Notes on an antibody Fv against an acyl carrier protein

The residue to look at first on this target is a phenylalanine: a large, greasy ring on a helix crowded with acids. The target is the acyl carrier protein from an Eisenbacteria bacterium, and the binder is an antibody Fv made of a VH and a VL domain. Acyl carrier proteins shuttle growing acyl chains during fatty acid synthesis. Nothing here was measured; a computer model predicted the interfaces and also judged how each change affected binding.

Target sequence: MDDVLTQQVFSALAKVKPGVGEGLTAERTLESLGLDSLDTITLLFELEDQVGVSIPDEEARSARTVGDVIECIRRLKRVVAAGP

Starting binder: VH: QVQLVQSGGEVKKPGASVKVSCKASGYFFTDKYISWVRQAPGQGLEWMGWINPKNGNTNYEQKFQGRVTMTTDTSTGTAYMELRSLTSDDTAVYYCARERTSPSGEYPRAGMDVWGQGTTVTVSS VL: DIQLTQSPDSLAVSLGERATINCKSSQSLLDSDYGVYLLAWYQQKPGQPPKLLIYWANRRRSGVPDRFSGSGSGTDFTLTISSLQAEDVAVYYCQQTYDDTLTFGGGTKVDIK

Predicted complex (target, then binder):
């Protein structure tokens, strides 16, 4: 369910940067949430651990909004499920 | 689900070689280093080396230089570790493990997040 | 090569009490660009592969219980189990991720007293 994935991403964001949980939407930019480079890497690790997929560096670098992250993971889950 | 599945245990005689396989699934195989780590009975973990599956580059612990060869087959998502000229001191469980950070990433290394189940290699005369 | 010395080799701790494991590196593990120490902690139970608990000295991996914490700086690092549980009986290893050789410490066996 896509709602589950969105909640996982919001939960990971709130864990990495306490307080951002209020007003989280897919339209928020990662920059506007005040994440530094370590926060961003920590978010990546948290999402990989929770969702069970690996996010390639190129995908992570291209994401600008919370929605971009959600869509990236959704796409990766489809590709990985289909196999190499 | 990210998974590393290793080949079965082997019994070898001194002087022989062993080649252990490690089949990766659930992620893009070339995105992560694969390390090989062994553990002799009752002993600690001993890092043997890593391979970058994207380009085949390796780095071996000095102790194993000249005796170990690490390779990958990207078409099957499988890593291999071959150890030659076996002695009884090589009796151990051999693990493959994936590093969490990408070789091409700009992030500091953060350990090994996925491990194979281990392959027991017994060297006896 | 970077050498890691763990202490003690083994310890016995009563259920619910604090366990403290030390790891000393032969050189600083500081990544000056990111300001983190490149040290990881693993838990290994008999017959199982190691499990990553802590990365960058003090960052707990998702799903690891809060009773596990890492601390330290420079060359001196500590893994603390604040309230030992029966399932925490294991051998614990530190690992440096600073250079390409990825050295492990010798391990610390934790048992219930």
């Amino acid at each position: 369910m896509d709602d589950v994935l969105t909640q996982q991403v919001f939960s990971a964001l709130a864990k990495v940067k306490p307080g951002v949980g209020e007003g989280l939407t897919a339209e928020r930019t990662l920059e506007s949430l005040g994440l530094d480079s370590l926060d961003t890497i920590t978010l990546l690790f948290e999402l990989e651990d929770q969702v069970g997929v690996s996010i390639p560096d190129e995908e992570a670098r291209s994401a600008r909004t919370v929605g971009d992250v959600i869509e990236c993971i959704r796409r990766l889950k489809r590709v990985v499920a289909a196999g190499p | 689900q990210v998974q590393l599945v290793q080949s079965g245990g082997e019994v070898k005689k001194p002087g022989a070689s062993v080649k252990v396989s490690c089949k990766a699934s659930g992620y893009f195989f070339t995105d992560k280093y694969i390390s090989w780590v062994r553990q002799a009975p009752g002993q600690g973990l001993e890092w043997m080396g890593w391979i970058n599956p994207k380009n085949g580059n390796t780095n071996y612990e000095q102790k194993f230089q000249g005796r170990v060869t690490m390779t990958t087959d990207t078409s099957t998502g499988t890593a291999y570790m071959e150890l030659r000229s076996l002695t009884s001191d090589d009796t151990a469980v051999y693990y493959c493990a994936r590093e969490r950070t990408s070789p091409s990433g700009e992030y500091p290394r953060a350990g090994m997040d996925v491990w194979g189940q281990g392959t027991t290699v017994t060297v006896s005369s | 090569d970077i050498q890691l010395t763990q202490s003690p080799d083994s310890l016995a701790v009563s259920l619910g009490e604090r366990a403290t494991i030390n790891c000393k590196s032969s050189q600083s593990l500081l990544d000056s660009d990111y300001g983190v120490y490149l040290l990881a902690w693993y838990q290994q139970k008999p017959g199982q592969p190691p499990k990553l608990l802590i990365y960058w000295a003090n960052r707990r991996r998702s799903g690891v219980p809060d009773r596990f914490s890492g601390s330290g700086s420079g060359t001196d690092f500590t893994l603390t189990i604040s309230s030992l549980q029966a399932e925490d009986v294991a051998v614990y290893y530190c690992q440096q991720t600073y250079d390409d050789t990825l050295t492990f410490g010798g391990g610390t066996k934790v048992d219930i007293k």

Residues are numbered sequentially along each chain. The phenylalanine is Phe45, with Glu46, Glu48 and Asp49 close by on the target. In the starting model, VH Arg100 packed against Phe45, hydrogen-bonded to its backbone and formed a salt bridge with Asp49. VL Trp56 and Tyr55 covered Phe45 as well, with the tryptophan reaching the target's Leu38 and Ile41. VL Arg61 made a second salt bridge to Asp49. On the neighboring loop, VH Phe28 packed on Pro56. Each round below tested one change on the current lead.

The first round took VL Ser62→Ala, in CDR-L2. The binder was predicted to be on par with the current lead, which stayed in place. Ser62 had hydrogen-bonded to the target's Glu46 and packed on Asp49; Ala62 kept only the packing. The lost hydrogen bond probably contributed little, as can happen when water is able to replace a partner at an exposed edge.

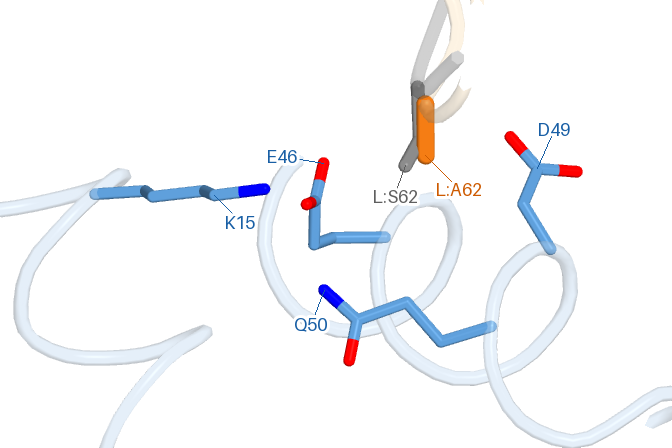
Close-up of VL Ser62→Ala, with the old side chain in gray, the new one in orange and target residues Lys15, Glu46, Asp49 and Gln50 in blue. Here and below, any dashes link polar atoms that lie close in one sampled model; the discussion ignores those that don't recur across predictions.

The next round put a larger, greasy side chain at the same position: VL Ser62→Leu. Taken alone, this variant was predicted to bind about as tightly as the current lead, so the lead did not change. Leu62 packed on Asp49 and Gln50 but gave up the hydrogen bond to Glu46. The extra packing was against polar residues, which probably offer a leucine little reward.

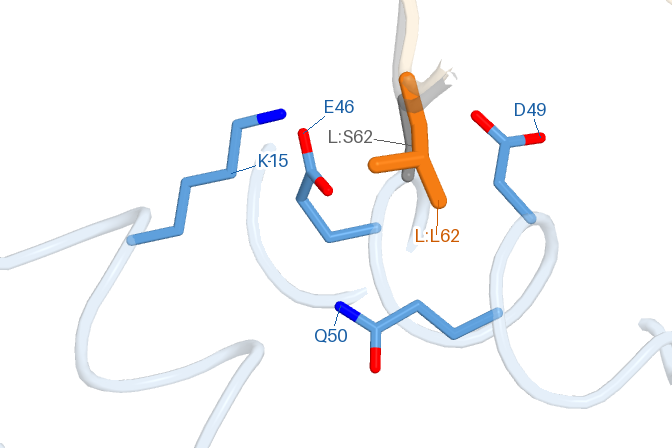
Close-up of VL Ser62→Leu, showing target residues Lys15, Glu46, Asp49 and Gln50.

The work then moved to CDR-H1 with VH Tyr27→Phe, which removes a single hydroxyl. With phenylalanine installed, the model expected an equivalent binder, and the lead was kept. Tyr27 had only grazed the target's Ser54 and Val80, and Phe27 made slight contact with Ser54 alone. Elsewhere, VH Tyr107 picked up packing on Ser37. The hydroxyl had no hydrogen bond to the target to lose, which fits the flat result.

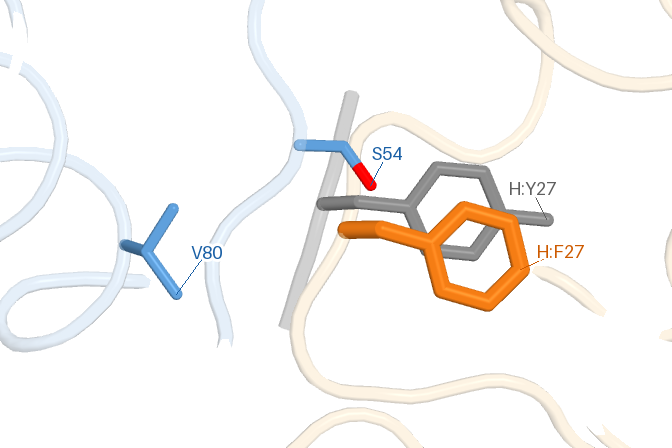
Close-up of VH Tyr27→Phe, showing target residues Ser54 and Val80.

One residue earlier in the same loop came VH Gly26→Glu. The predicted call was no effect on binding, and the lead carried on. Gly26 had sat at the fringe, lightly touching the target's Gly52 and Val80; Glu26 kept only a faint contact with Val80. The new negative charge found no basic partner on the target, so there was little for it to gain.

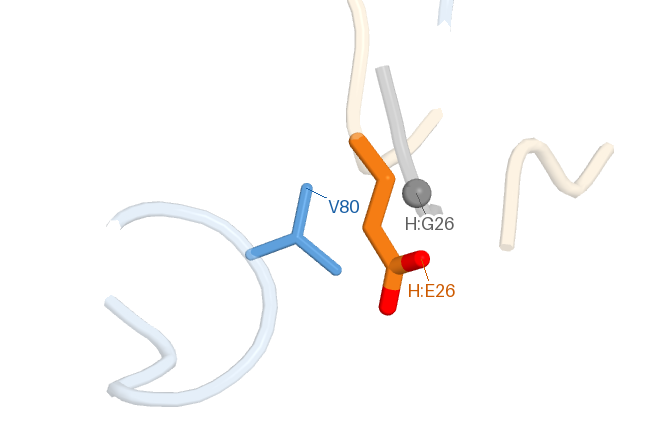
Close-up of VH Gly26→Glu, showing target residue Val80.

In CDR-H3, the change was VH Tyr107→Arg. What it produced, according to the model, was unaltered binding, and the lead remained as it was. Tyr107 had packed on the target's Ile41. Arg107 kept that packing and added a salt bridge with Asp57, while VH Arg100 lost its hydrogen bond to the backbone of Phe45. The gain and the loss may have offset each other.

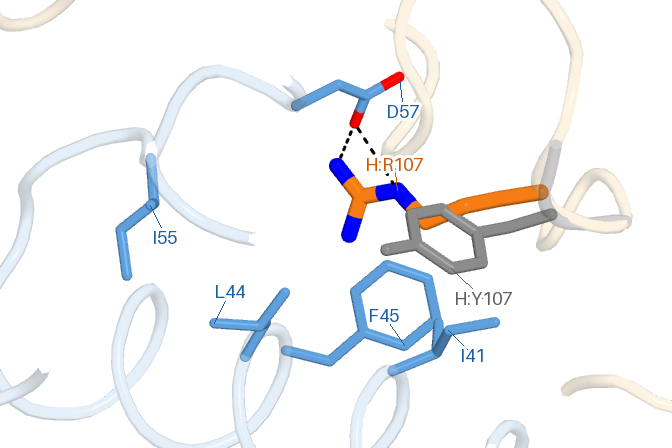
Close-up of VH Tyr107→Arg, showing target residues Ile41, Leu44, Phe45, Ile55 and Asp57.

Back in CDR-L2, VL Arg59→Ile swapped a long charged side chain for a greasy one. The binder was judged likely to be level with the current lead, so nothing was carried forward. Arg59 had hydrogen-bonded to the target's Thr42, while Ile59 only brushed against it. That hydrogen bond was apparently worth little to the predicted binding.

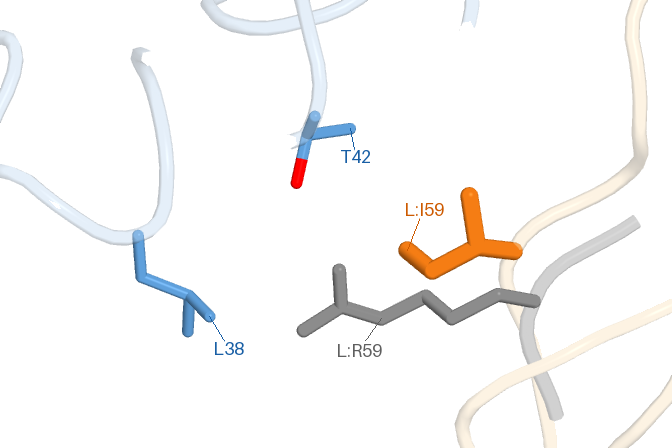
Close-up of VL Arg59→Ile, showing target residues Leu38 and Thr42.

VL Arg61→Lys kept the positive charge but changed the group carrying it. On its own, it was predicted to bind as tightly as the lead, which stayed put. Arg61 had formed a salt bridge with the target's Asp49; Lys61 preserved it and packed on the same residue. The likely reason is simple: a basic side chain still faced an acid.

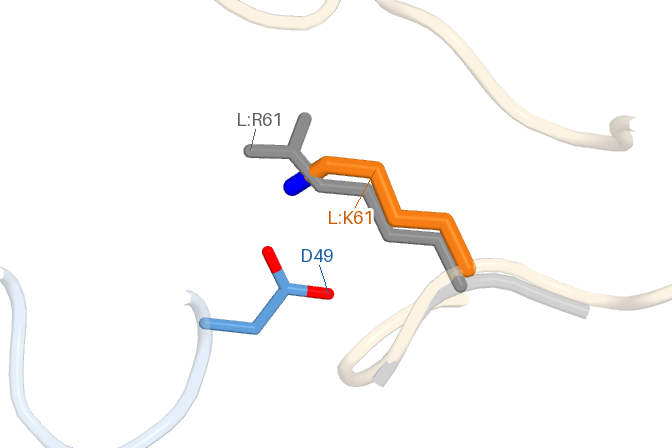
Close-up of VL Arg61→Lys, showing target residue Asp49.

The next round returned to CDR-H3 with VH Tyr107→Thr. The model expected an equivalent binder, and the lead was unchanged. Although threonine is much smaller than tyrosine and has no ring, Thr107 still packed on the target's Ile41. Together with the arginine tried here earlier, this suggests that the aromatic ring was not essential at the position.

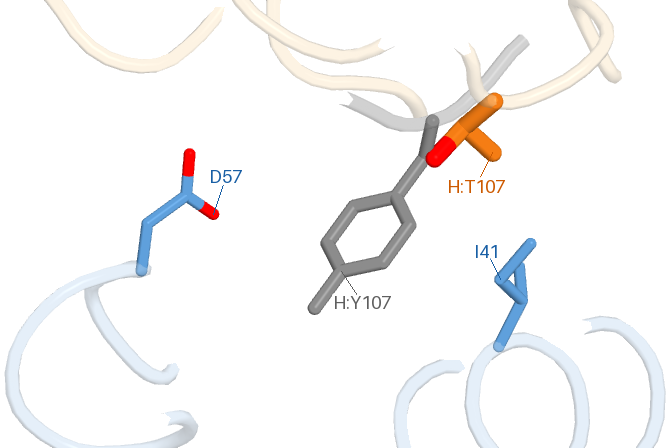
Close-up of VH Tyr107→Thr, showing target residues Ile41 and Asp57.

Also in CDR-H3, VH Ser102→His was tested next. The prediction was no effect on binding, and the lead held. Ser102 had just reached the target's Asp57, whereas His102 packed on it. At the same time, VH Glu106 lost its salt bridge with the target's Arg61. The added contact may simply have been balanced by that loss.

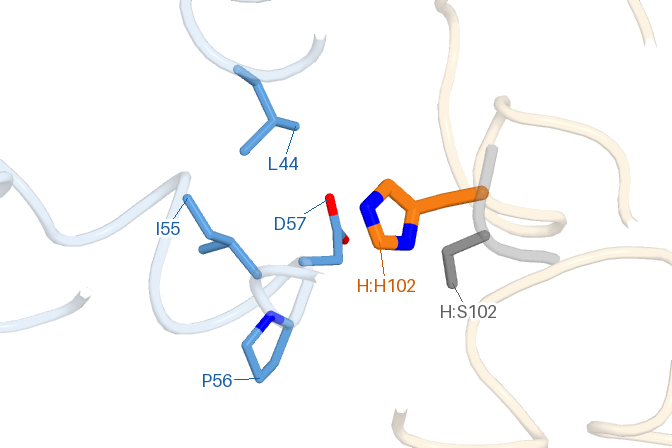
Close-up of VH Ser102→His, showing target residues Leu44, Ile55, Pro56 and Asp57.

The same position was then given a larger ring, VH Ser102→Tyr. What this produced, in the model's estimate, was tighter binding, and the design became the current lead. Tyr102 packed on the target's Ile41, Ile55 and Asp57. The salt bridge from VH Glu106 to Arg61 was lost here too, along with the packing of VH Thr101 on Phe45. The likely advantage over histidine was the reach of the tyrosine ring, which covered two isoleucines that histidine had not packed against.

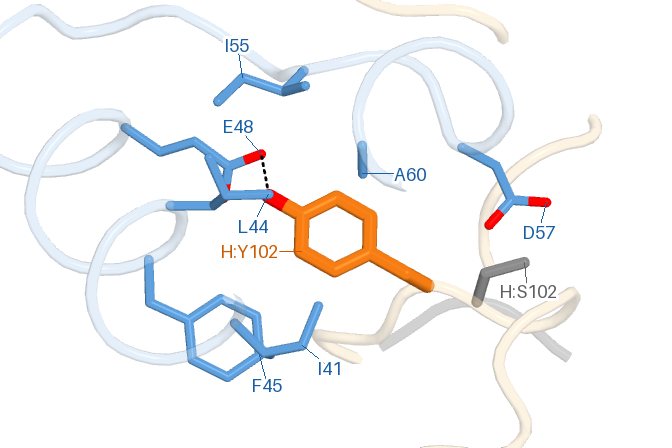
Close-up of VH Ser102→Tyr, with the old binder laid onto the new pose, showing target residues Ile41, Leu44, Phe45, Glu48, Ile55, Asp57 and Ala60.

With Tyr102 in place, attention turned to VH Arg100→Asn. The binder was predicted to be looser than the current lead, so the change was dropped. Asn100 still packed on Phe45, but the hydrogen bond to that residue's backbone and the salt bridge with Asp49 were gone. VH Arg98 exchanged its hydrogen bond to Ser54 for a salt bridge with Glu48, and other small contacts shifted. Asparagine is shorter and uncharged, so it could not replace the lost charge pairing.

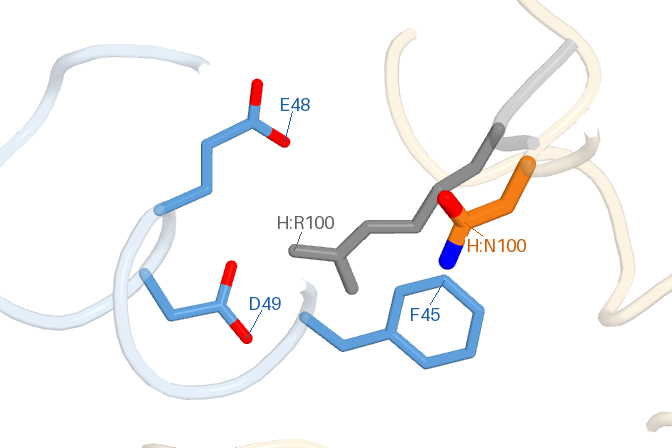
Close-up of VH Arg100→Asn, showing target residues Phe45, Glu48 and Asp49.

VL Arg59→Glu reversed a charge in CDR-L2. Taken alone, the variant was predicted to bind as tightly as the lead, which was retained. As with isoleucine, the hydrogen bond to the target's Thr42 gave way to a glancing contact. An acid might have been expected to suffer beside so acidic a target, but the contacts showed no clash of charges at this spot.

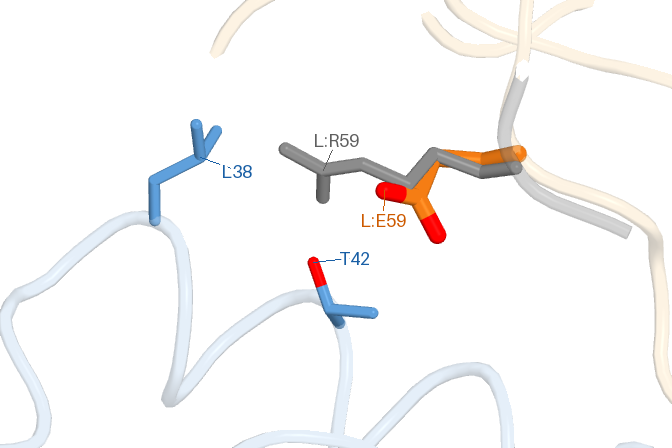
Close-up of VL Arg59→Glu, showing target residues Leu38 and Thr42.

VL Arg61→His came next. With histidine installed, the model expected an inferior binder, and the lead stayed. Arg61 had both packed on Asp49 and formed a salt bridge with it; His61 barely met it. Some contacts were gained elsewhere, including a salt bridge from VH Arg98 to Glu48, while that arginine lost its hydrogen bond to Ser54. Histidine is shorter and mostly uncharged near neutral pH, which probably makes it a poor stand-in for arginine or lysine here.

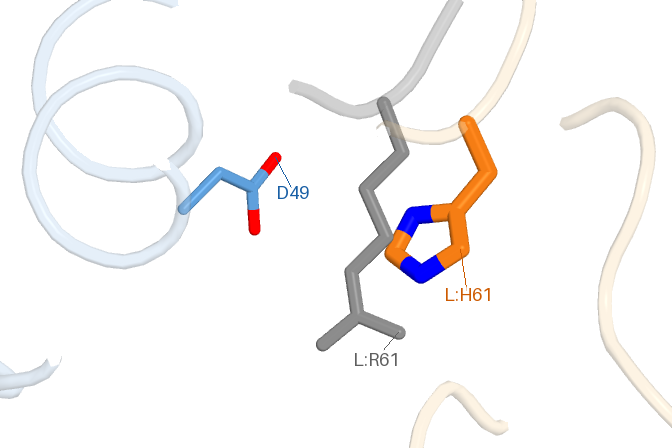
Close-up of VL Arg61→His, showing target residue Asp49.

In CDR-H1, VH Lys32→Arg exchanged one basic side chain for another. The predicted call was enhanced binding, and this design became the new lead, with Tyr102 retained. Lys32 had only skimmed the target's Ser54. Arg32 formed a salt bridge with Glu48 and hydrogen bonds to Ser54 and the backbone of Ile55. VH Val2 and Pro108 also gained packing, on Ser54 and Leu38. Arginine's broad charged group can serve several polar partners at once, a likely source of the gain.

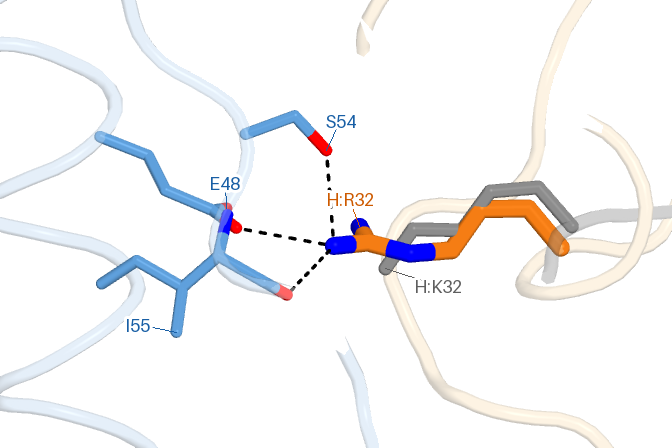
Close-up of VH Lys32→Arg, showing target residues Glu48, Ser54 and Ile55.

VH Arg100→Asn was then repeated on the new lead. What it produced this time, by the model's reckoning, was much weaker binding, and it was not kept. The same two contacts vanished, the hydrogen bond to the backbone of Phe45 and the salt bridge with Asp49, while packing on Phe45 survived. VH Asp31 also lost a hydrogen bond to the backbone of Asp57. Losing the charge pairing again offers a reason for the drop, though the contacts do not show why it was larger than before.

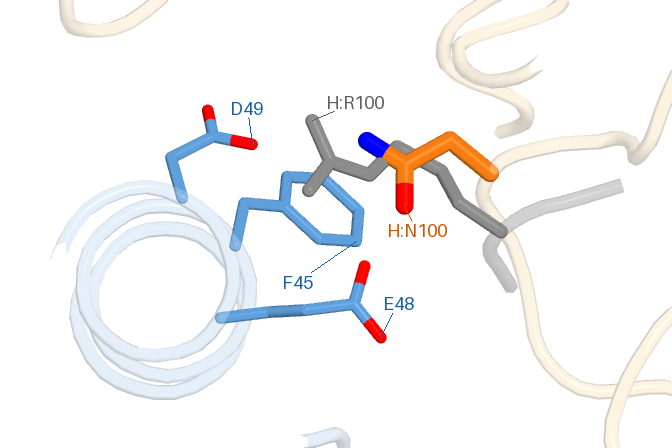
Close-up of VH Arg100→Asn, showing target residues Phe45, Glu48 and Asp49.

The last round took VH Thr101→Tyr, beside Tyr102. The binder was predicted to be looser than the current lead, which therefore stood. Thr101 had made slight contact with Phe45, but Tyr101 held no steady contact with the target. Its neighbor Tyr102 gained a hydrogen bond to Glu48 and lost its packing on Pro56. The added bulk probably did not fit well here.

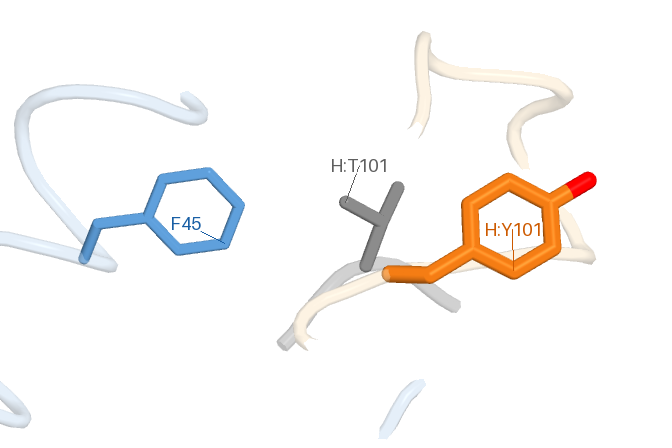
Close-up of VH Thr101→Tyr, showing target residue Phe45.

The overall best was therefore the design carrying VH Lys32→Arg/Ser102→Tyr, predicted to bind far more tightly than the starting binder. Its interface was modelled with moderate confidence.

Final binder: VH: QVQLVQSGGEVKKPGASVKVSCKASGYFFTDRYISWVRQAPGQGLEWMGWINPKNGNTNYEQKFQGRVTMTTDTSTGTAYMELRSLTSDDTAVYYCARERTYPSGEYPRAGMDVWGQGTTVTVSS VL: DIQLTQSPDSLAVSLGERATINCKSSQSLLDSDYGVYLLAWYQQKPGQPPKLLIYWANRRRSGVPDRFSGSGSGTDFTLTISSLQAEDVAVYYCQQTYDDTLTFGGGTKVDIK

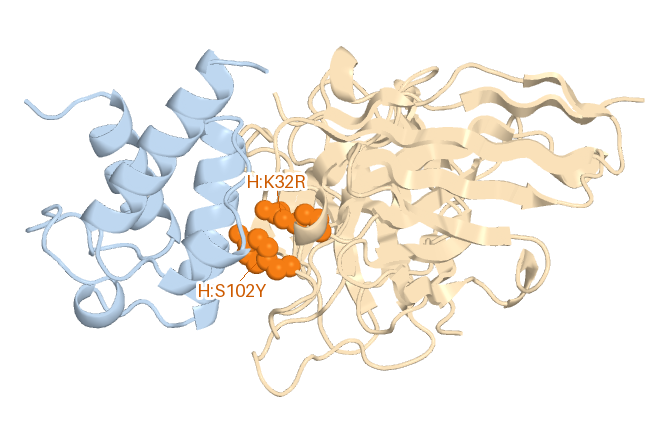
The whole final complex, with the target in pale blue, the binder in pale orange and the side chains that differ from the start as orange spheres.

What does this target want from a binder? The predictions favor basic side chains facing its acids. VH position 100 favors arginine, which reaches both Asp49 and the backbone of Phe45; asparagine was predicted to be worse both times. VL position 61 favors a firm positive charge: lysine matched arginine, while histidine fell short. VH position 32 favors arginine over lysine, probably for its added polar contacts with Glu48, Ser54 and Ile55, though nearby packing improved as well.

The greasy patches call for a different kind of side chain. VH position 102 favors tyrosine, which covers Ile41 and Ile55; histidine, packing only on Asp57, brought no predicted gain. A large ring is not welcome everywhere, since tyrosine next door at VH 101 was predicted to weaken binding. VL Trp56 and Tyr55 cover Phe45 in the final model, but neither was varied, so their importance remains untested.

Other positions look tolerant. VH 26, 27 and 107, and VL 59 and 62, accepted every change tried with no clear predicted effect, and would suit changes made for other reasons. The things to avoid are giving up the positive charge opposite Asp49 and adding bulk at VH 101.